# Interface mutations in a nanobody against a Fulvivirga MarR family transcriptional regulator

Target, the MarR family regulator: MNIFDPLDQNIKKDVKIVAALERISHAFKVLQLREGKDRQLSPIQIQIMFFIQFHAAELCTVSHLAREFDLTKATVSDAVRVLLQKGLVEKTMDSTDSRSYYIKPTVEGQREINNMKDFGMPVLKSLKGLSTDEKNNLLNALFEIIRHLNKAGVISVQRICHNCAFYEKKEGQHFCNLLKSGLADADIRMDCPEFVAGN

Starting nanobody (VHH): QVQLQESGGGLVQAGGSLRLSCAASGSTFGLYVFDWDRQAPGKQRELVATILVNGRTAYADSVKGRFTISRDNAKNTVYLQMNSLKPEDTAVYYCNAKRGFYFFLLLSYWGQGTQVTVSS

Predicted starting complex, target first:
Amino acid sequence: MNIFDPLDQNIKKDVKIVAALERISHAFKVLQLREGKDRQLSPIQIQIMFFIQFHAAELCTVSHLAREFDLTKATVSDAVRVLLQKGLVEKTMDSTDSRSYYIKPTVEGQREINNMKDFGMPVLKSLKGLSTDEKNNLLNALFEIIRHLNKAGVISVQRICHNCAFYEKKEGQHFCNLLKSGLADADIRMDCPEFVAGN
Amino acid sequence: QVQLQESGGGLVQAGGSLRLSCAASGSTFGLYVFDWDRQAPGKQRELVATILVNGRTAYADSVKGRFTISRDNAKNTVYLQMNSLKPEDTAVYYCNAKRGFYFFLLLSYWGQGTQVTVSS
């Protein structure tokens, strides 16, 4: 008997939650494909452009992007080649390793990202009807699901405070041992630059 | 959310210099990409300079070599040093803070703008 036995009320709820998550994942795919079609960019090309704009140069290599998106280096390299040919990204040589390069956006690439600023807004707007408590509970539940998927090897990279070696919960409060301070829910980082895997 | 306040605009003679400041509120200043945009009368707003989270910069061709964007994370402030100013640089200058969430969401916050007027 699996956990999806329809006679168990908790199992029925769990199945509905999984189905809902799958439908939300589909909505993200639809929004990415729609945005990319208008700009002749694939979803992975859009994802790379967003990533390199907001992450440290050391993370902006083909090898790391392959890990970040759970794709082959060949797939990422092909996507980067197209972005280079379109003048949306450029190579930056040699910060500390003379044989490696980082990928960074050009001014035109920045303009393209700025023009995509609204494609995720339908999802953000869908949250407006939720109370603060509903949002907090949902956020915490989603973080736990992501943690389990990462431990199971389904997601290769995550940098959420709850999964960081510096994180601890003190007397019901989130605490960061690197910052030596408590963290309100709004201070929890989904993509912390100082993340160290632990816990 | 982020609140932005620009300052340092004013009237200057051609060939002069000005330094614009953009003071940002918020504990996550270091996670934002900052742009300076400008809008001249009768023209569309244009990206002038950008500074990424990692400190790398990019400039529009019209200002390259004359303008320098910088950031001071300790003071939560972004600067635009404008040298060798020309009448064509006359515009309202806006600070823009941008934060992306992984792959689909871009949050963007704008200041009120500061006027720069370059007389010939």
């Amino acid at each position: 008997m699996n956990i999806f036995d329809p006679l168990d009320q908790n199992i029925k709820k769990d199945v509905k939650i999984v189905a809902a998550l799958e439908r939300i994942s589909h909505a993200f795919k639809v929004l990415q494909l729609r945005e990319g079609k208008d700009r002749q960019l694939s979803p992975i090309q859009i994802q790379i452009m967003f990533f390199i704009q907001f992450h440290a140069a050391e993370l902006c290599t083909v090898s790391h992007l392959a890990r970040e998106f759970d794709l082959t280096k060949a797939t990422v390299s092909d996507a980067v080649r197209v972005l280079l040919q379109k003048g949306l990204v450029e190579k930056t040589m040699d910060s500390t390793d003379s044989r490696s390069y980082y990928i960074k956006p050009t001014v035109e690439g920045q303009r393209e990202i700025n023009n995509m600023k609204d494609f995720g807004m339908p999802v953000l707007k869908s949250l407006k009807g939720l109370s603060t408590d509903e949002k907090n509970n949902l956020l915490n539940a989603l973080f736990e699901i992501i943690r389990h998927l990462n431990k199971a090897g389904v997601i290769s990279v995550q940098r959420i405070c709850h999964n960081c070696a510096f994180y601890e919960k003190k007397e019901g409060q989130h605490f960061c041992n690197l910052l030596k301070s408590g963290l309100a829910d709004a201070d929890i980082r989904m993509d912390c630059p100082e993340f160290v895997a632990g816990n | 959310q982020v609140q932005l306040q620009e300052s340092g605009g004013g009237l200057v003679q051609a060939g002069g210099s000005l330094r614009l400041s953009c003071a940002a509120s918020g504990s996550t200043f270091g996670l934002y990409v900052f742009d300076w945009d400008r809008q001249a009368p009768g023209k569309q707003r244009e990206l002038v300079a950008t500074i990424l989270v990692n400190g790398r910069t990019a400039y529009a061709d019209s200002v390259k070599g004359r303008f320098t964007i910088s950031r001071d994370n300790a003071k939560n402030t972004v600067y635009l040093q404008m040298n060798s100013l020309k009448p064509e640089d006359t515009a309202v200058y806006y600070c823009n803070a941008k934060r992306g969430f992984y792959f689909f969401l871009l949050l963007s916050y704008w200041g009120q703008g500061t006027q720069v007027t370059v007389s010939s």

Residues were numbered sequentially along each chain, not by an antibody scheme. The site was largely helical, with flanking loops and strands. In the starting binder, CDR3 residues Phe103 to Leu106 lay against a surface that included target Phe28, Gln47, Phe54 and Phe119, while CDR1, CDR2 and framework Leu47 added further contacts. All structures and binding outcomes described here came from computation, not from experiment.

## The surface around target Phe54 and Pro105

The first candidate carried L52Y, replacing a CDR2 leucine that rested against target Pro105. With L52Y in place, predicted binding fell. No reliable pose was obtained, so the tyrosine's contacts were unknown, although its ring may have been too large for the space.

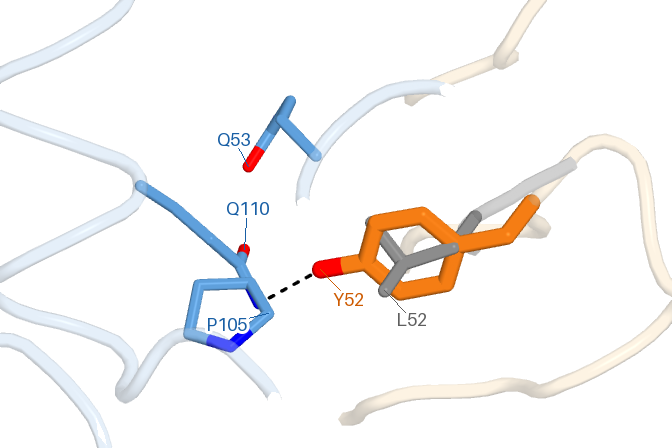
L52Y is shown with target Gln53, Pro105 and Gln110, with the old side chain in gray, the new one in orange and target residues in blue. The close-ups each come from a single predicted structure, whose polar contacts are dashed; the discussion ignores those that don't recur across predictions.

V33E changed a CDR1 valine that contacted target Gln53 and Phe54. The computed binding outlook was strongly negative compared with the starting design. The complex could not be modelled with confidence, but burying a carboxylate beside a phenylalanine ring would plausibly carry a large desolvation cost.

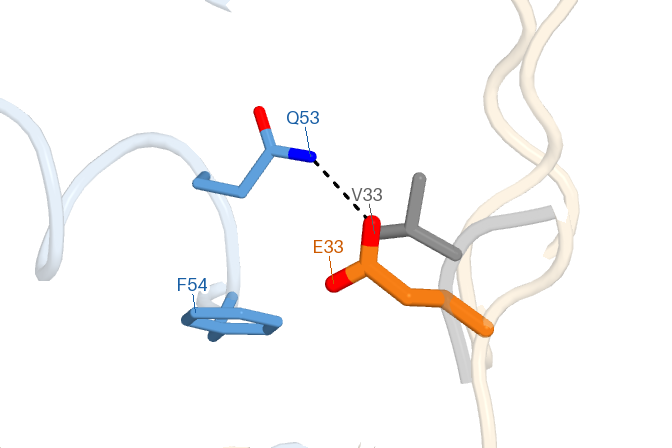
V33E is shown with target Gln53 and Phe54.

T50V/Y59R/G100D altered Thr50 and Tyr59 in CDR2 and Gly100 in CDR3, which only grazed target Gln110, Val107 and Phe54, respectively. Carrying these mutations, the binder was predicted to attach far less firmly. No dependable pose emerged, and the loss could not be assigned to any one mutation.

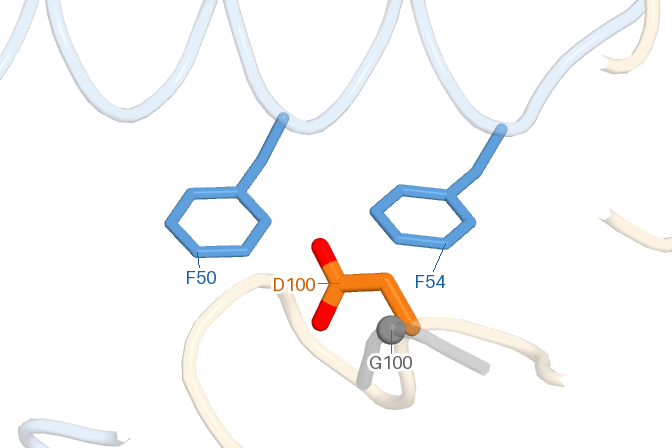
G100D is shown with target Phe50 and Phe54.

G100H changed only the CDR3 glycine at the edge of target Phe54. Relative to the current lead, still the starting design, it greatly weakened the modelled association. The histidine's contacts could not be established. The position may have lacked room for a side chain, or the loop may have needed a backbone conformation that glycine adopts most easily.

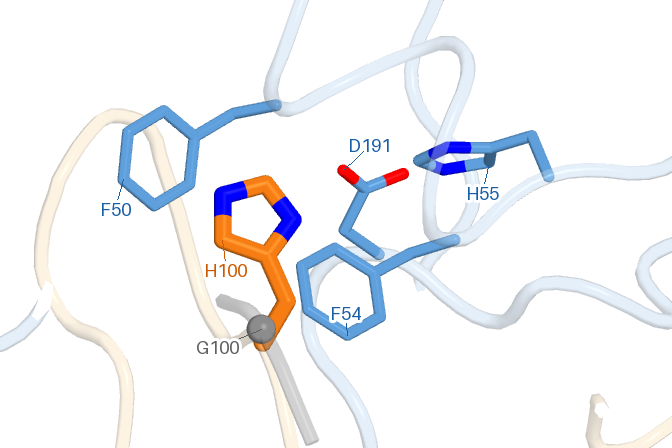
G100H is shown with target Phe50, Phe54, His55 and Asp191.

## CDR3 near target Lys117

S108D replaced a CDR3 serine that had no persistent contact with the target. With this mutation, predicted binding rose, and the candidate became the current lead. Asp108 formed a salt bridge with target Lys117, and binder Asn54 gained a hydrogen bond to the backbone of target His55. Either contact may have helped in this sequence background, so the gain could not be traced to the charge pair alone.

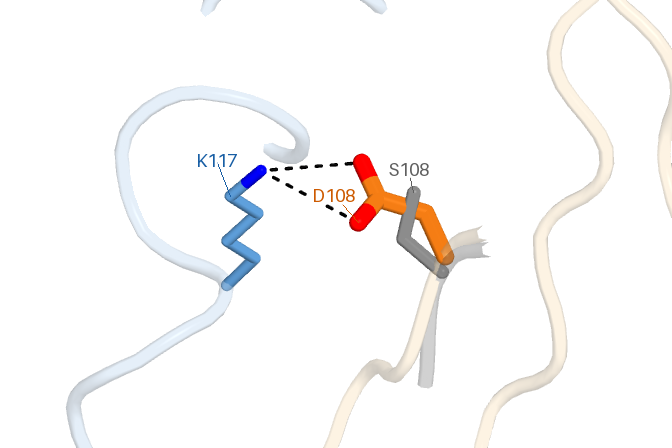
S108D is shown with target Lys117.

D108N exchanged the aspartate paired with target Lys117 for its neutral amide. The predicted effect on binding was negative, and Asp108 was retained. Asn108 only brushed the lysine, and binder Leu106 lost its contact with target Phe50. The decline may have reflected this looser packing as well as the missing charge.

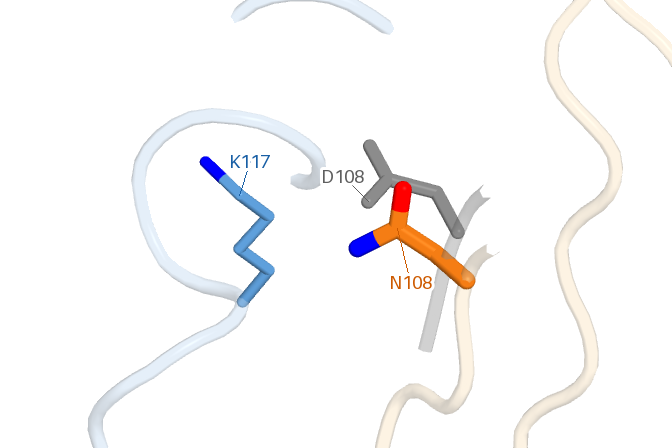
D108N is shown with target Lys117.

L106Y enlarged a CDR3 leucine that sat against target Phe50, Phe54 and Lys117. The resulting binder was expected to attach less firmly than the current lead. Tyr106 kept those partners, reached target Ile113 and hydrogen-bonded to target Asn114, while binder Lys98 shifted its packing from target Asn114 to Phe54. The added contacts did not explain the decline, though the larger ring may have crowded its neighbours.

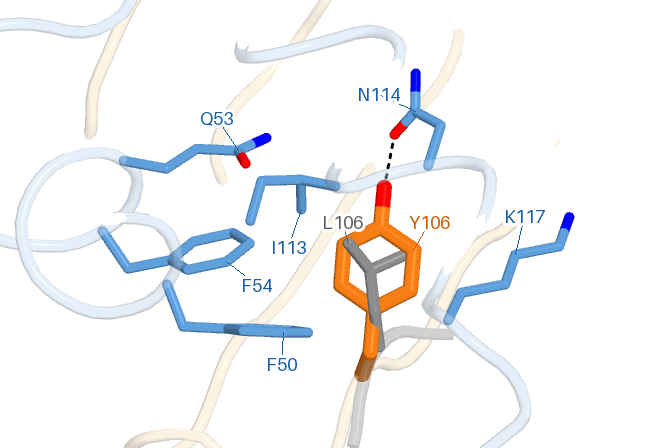
L106Y is shown with target Phe50, Gln53, Phe54, Ile113, Asn114 and Lys117.

## CDR2 near target Lys104

R56S shortened a CDR2 arginine that lay across target Ala57, Tyr102 and Lys104. Relative to the current lead, it strengthened the predicted association and was carried forward with S108D. Ser56 made only glancing contact with target Tyr102 and Lys104. Removing a long, positively charged side chain from beside a lysine may have been worth more than the packing it provided.

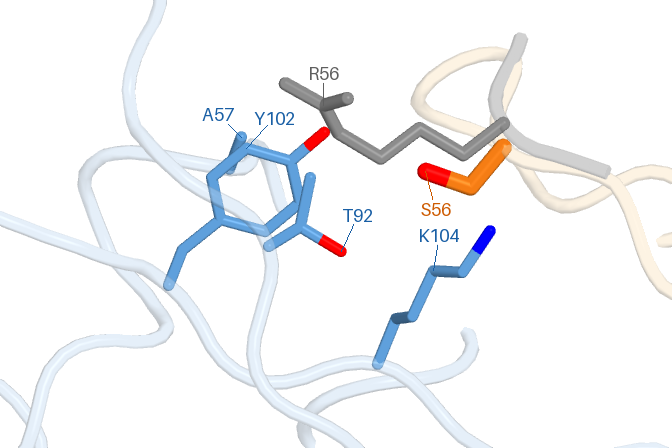
R56S is shown with target Ala57, Thr92, Tyr102 and Lys104.

## The helix bearing target Asn114 and Lys117

D108S restored the original serine in place of the aspartate that bridged to target Lys117, this time with Ser56 present. Predicted binding stayed about level, and the current lead kept Asp108. Ser108 scarcely reached the lysine, so the salt bridge appeared dispensable here. The contacts did not explain why aspartate had outperformed serine earlier, and its benefit may have depended on the surrounding sequence.

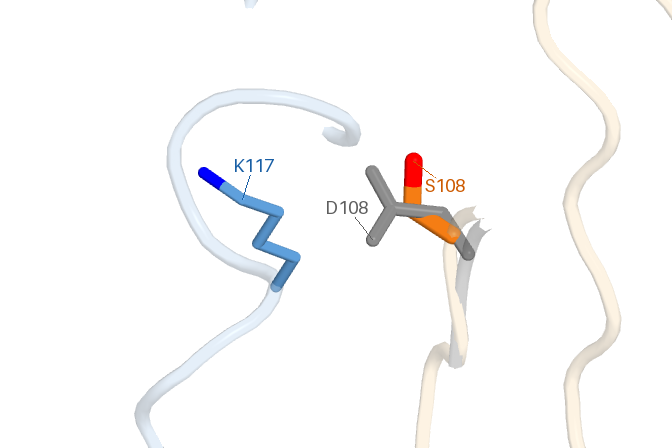
D108S is shown with target Lys117.

D35R reversed the charge of a CDR1 aspartate that hydrogen-bonded to target Asn114. The computed outlook for binding was far poorer, and the mutation was dropped. Arg35 kept only marginal contact with that asparagine. Binder Asn54 also lost its bond to the target His55 backbone, and binder Tyr102 separated from target Asp191. These wider losses suggested that the long cation disturbed how the nanobody sat on the site.

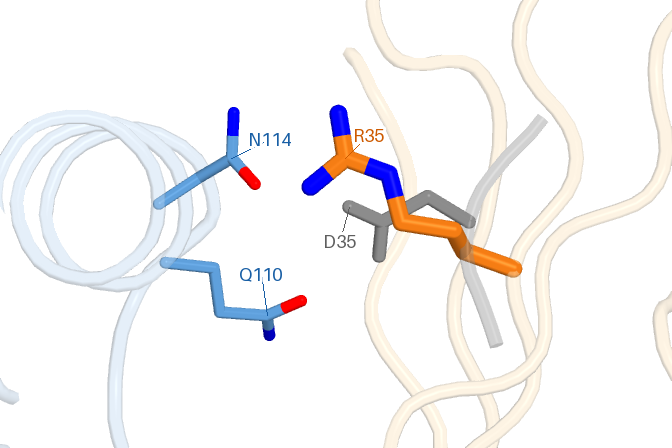
D35R is shown with target Gln110 and Asn114.

## CDR3 near target Gln47

F103T replaced a CDR3 phenylalanine that leaned on target Gln47 and Phe69. Carrying F103T, the binder was predicted to attach more firmly, and it became the current lead. Thr103 kept both partners, hydrogen-bonded to target Gln47 and also touched target Phe51.

Neighbouring binder Tyr102 left target Asp191, met target Phe51 and hydrogen-bonded to target Glu68. Binder Lys98 gained a hydrogen bond to target Gln110, while binder Asn54 lost contact with target Ala56. A small hydroxyl-bearing side chain probably suited the glutamine better and may have let the loop settle differently.

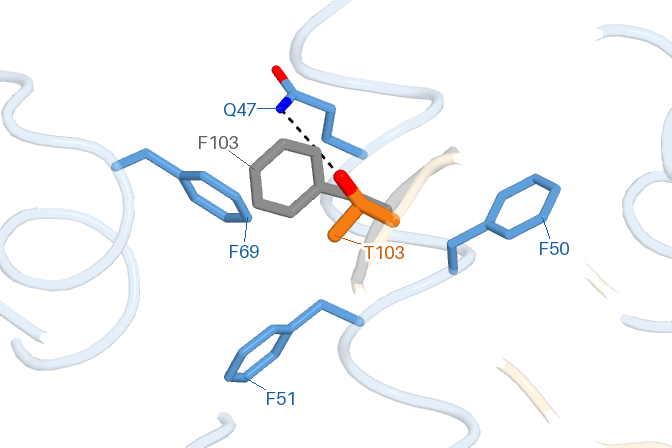
F103T is shown with target Gln47, Phe50, Phe51 and Phe69.

## CDR1 and the base of CDR3

G30R/Y32L/R99E changed Gly30 and Tyr32 in CDR1, neither in steady contact with the target, and Arg99 in CDR3, which skimmed target Phe54. Relative to the current lead, the combination strengthened the modelled association, and all three mutations were kept.

Arg30 lay against target Leu178 and Leu179, Glu99 formed a salt bridge with target Arg189, and Leu32 made no lasting contact. Binder Leu31 gained contacts with target Leu179, Arg189 and Cys192, whereas binder Val53 and Leu105 parted from target Phe54 and Leu124, respectively. Broader engagement of the target's C-terminal loops plausibly produced the gain, but no candidate separated the three mutations.

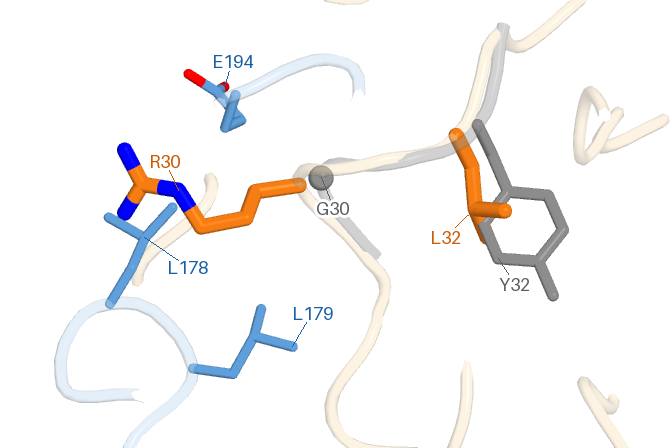
G30R/Y32L is shown with target Leu178, Leu179 and Glu194.

## CDR2 near target Lys104 and Glu194

T57V removed the hydroxyl from a CDR2 threonine whose backbone hydrogen-bonded to target Lys104. With T57V in place, computed binding was essentially unchanged, and the current lead kept threonine. Val57 made the same bond, consistent with a main-chain interaction that did not need the hydroxyl.

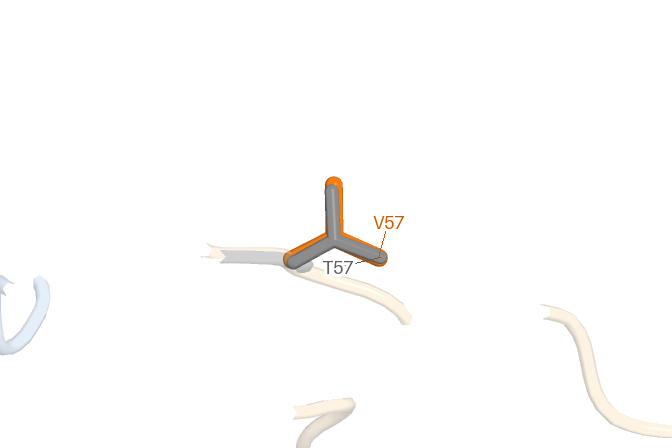
T57V is shown alone, as no target residue was near enough to be drawn.

V53E introduced an acid in place of a CDR2 valine that rested on target Pro193 and Glu194. The predicted binding outlook worsened, and valine was retained. Glu53 still touched target Glu194, bringing two negative charges together, and their repulsion was a likely cause. Binder Leu31 and Ala58 also lost contact with target Cys192 and Val107, respectively.

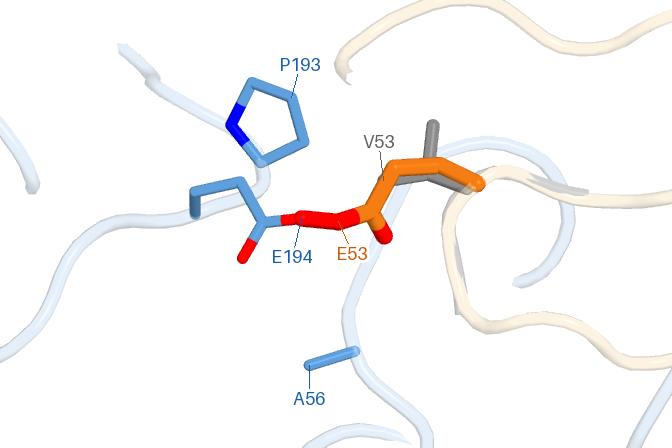
V53E is shown with target Ala56, Pro193 and Glu194.

V53T replaced the same valine, beside target Pro193 and Glu194, with a polar residue of similar shape. This binder was expected to attach about as firmly as the current lead, which it did not replace. Thr53 kept only the proline contact, and binder Ala58 again parted from target Val107. This tolerance suggested that glutamate had been penalized for its charge or length more than for polarity.

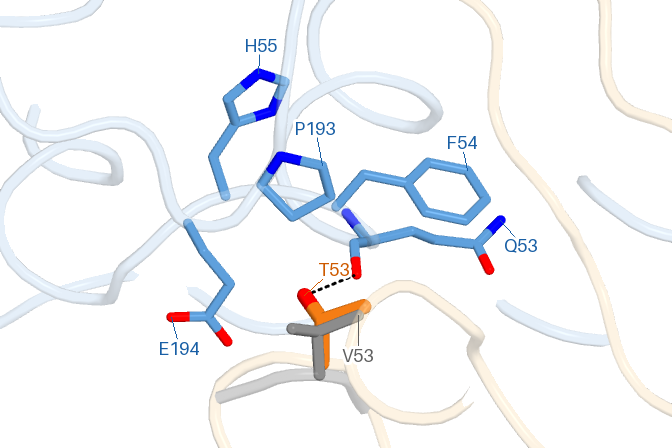
V53T is shown with target Gln53, Phe54, His55, Pro193 and Glu194.

## The whole interface

The best design carried G30R/Y32L/R56S/R99E/F103T/S108D. It was predicted to bind far better than the starting nanobody, and its interface was modelled with confidence.

Its sequence was: QVQLQESGGGLVQAGGSLRLSCAASGSTFRLLVFDWDRQAPGKQRELVATILVNGSTAYADSVKGRFTISRDNAKNTVYLQMNSLKPEDTAVYYCNAKEGFYTFLLLDYWGQGTQVTVSS

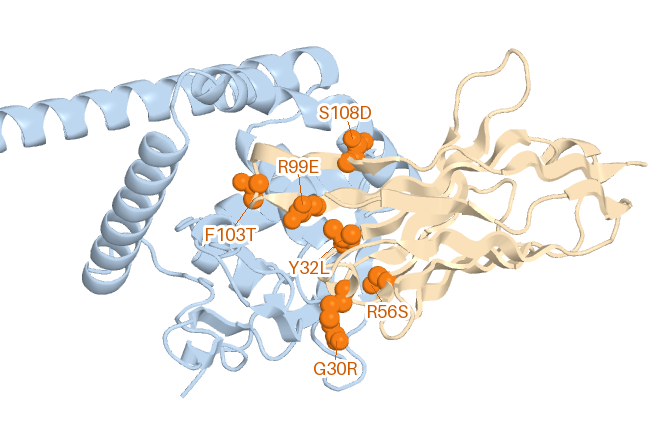
The final complex is shown with the target in pale blue, the binder in pale orange and side chains that differ from the start as orange spheres.

The predictions favored a binder with a compact nonpolar core: Val33 against target Gln53 and Phe54, Leu52 against target Pro105, and Leu106 against target Phe50 and Phe54, with glycine at position 100. Binder Phe104, which was never varied, covered the patch around target Phe28 and Phe119.

Around this core, they favored short polar side chains on the binder: Asp35 for target Asn114, Thr103 for target Gln47, and serine over arginine at position 56. Arg30 and Glu99, favored as a set with Leu32, extended the binder onto target Leu178, Leu179 and Arg189. Asp108 opposite target Lys117 appeared useful but not essential, and binder positions 53 and 57 accepted either valine or threonine.

The changes to avoid, according to the predictions, were tyrosine at binder positions 52 and 106, histidine at 100, arginine at 35, asparagine at 108, and glutamate at 33 or 53, where it would face an aromatic ring or another acid.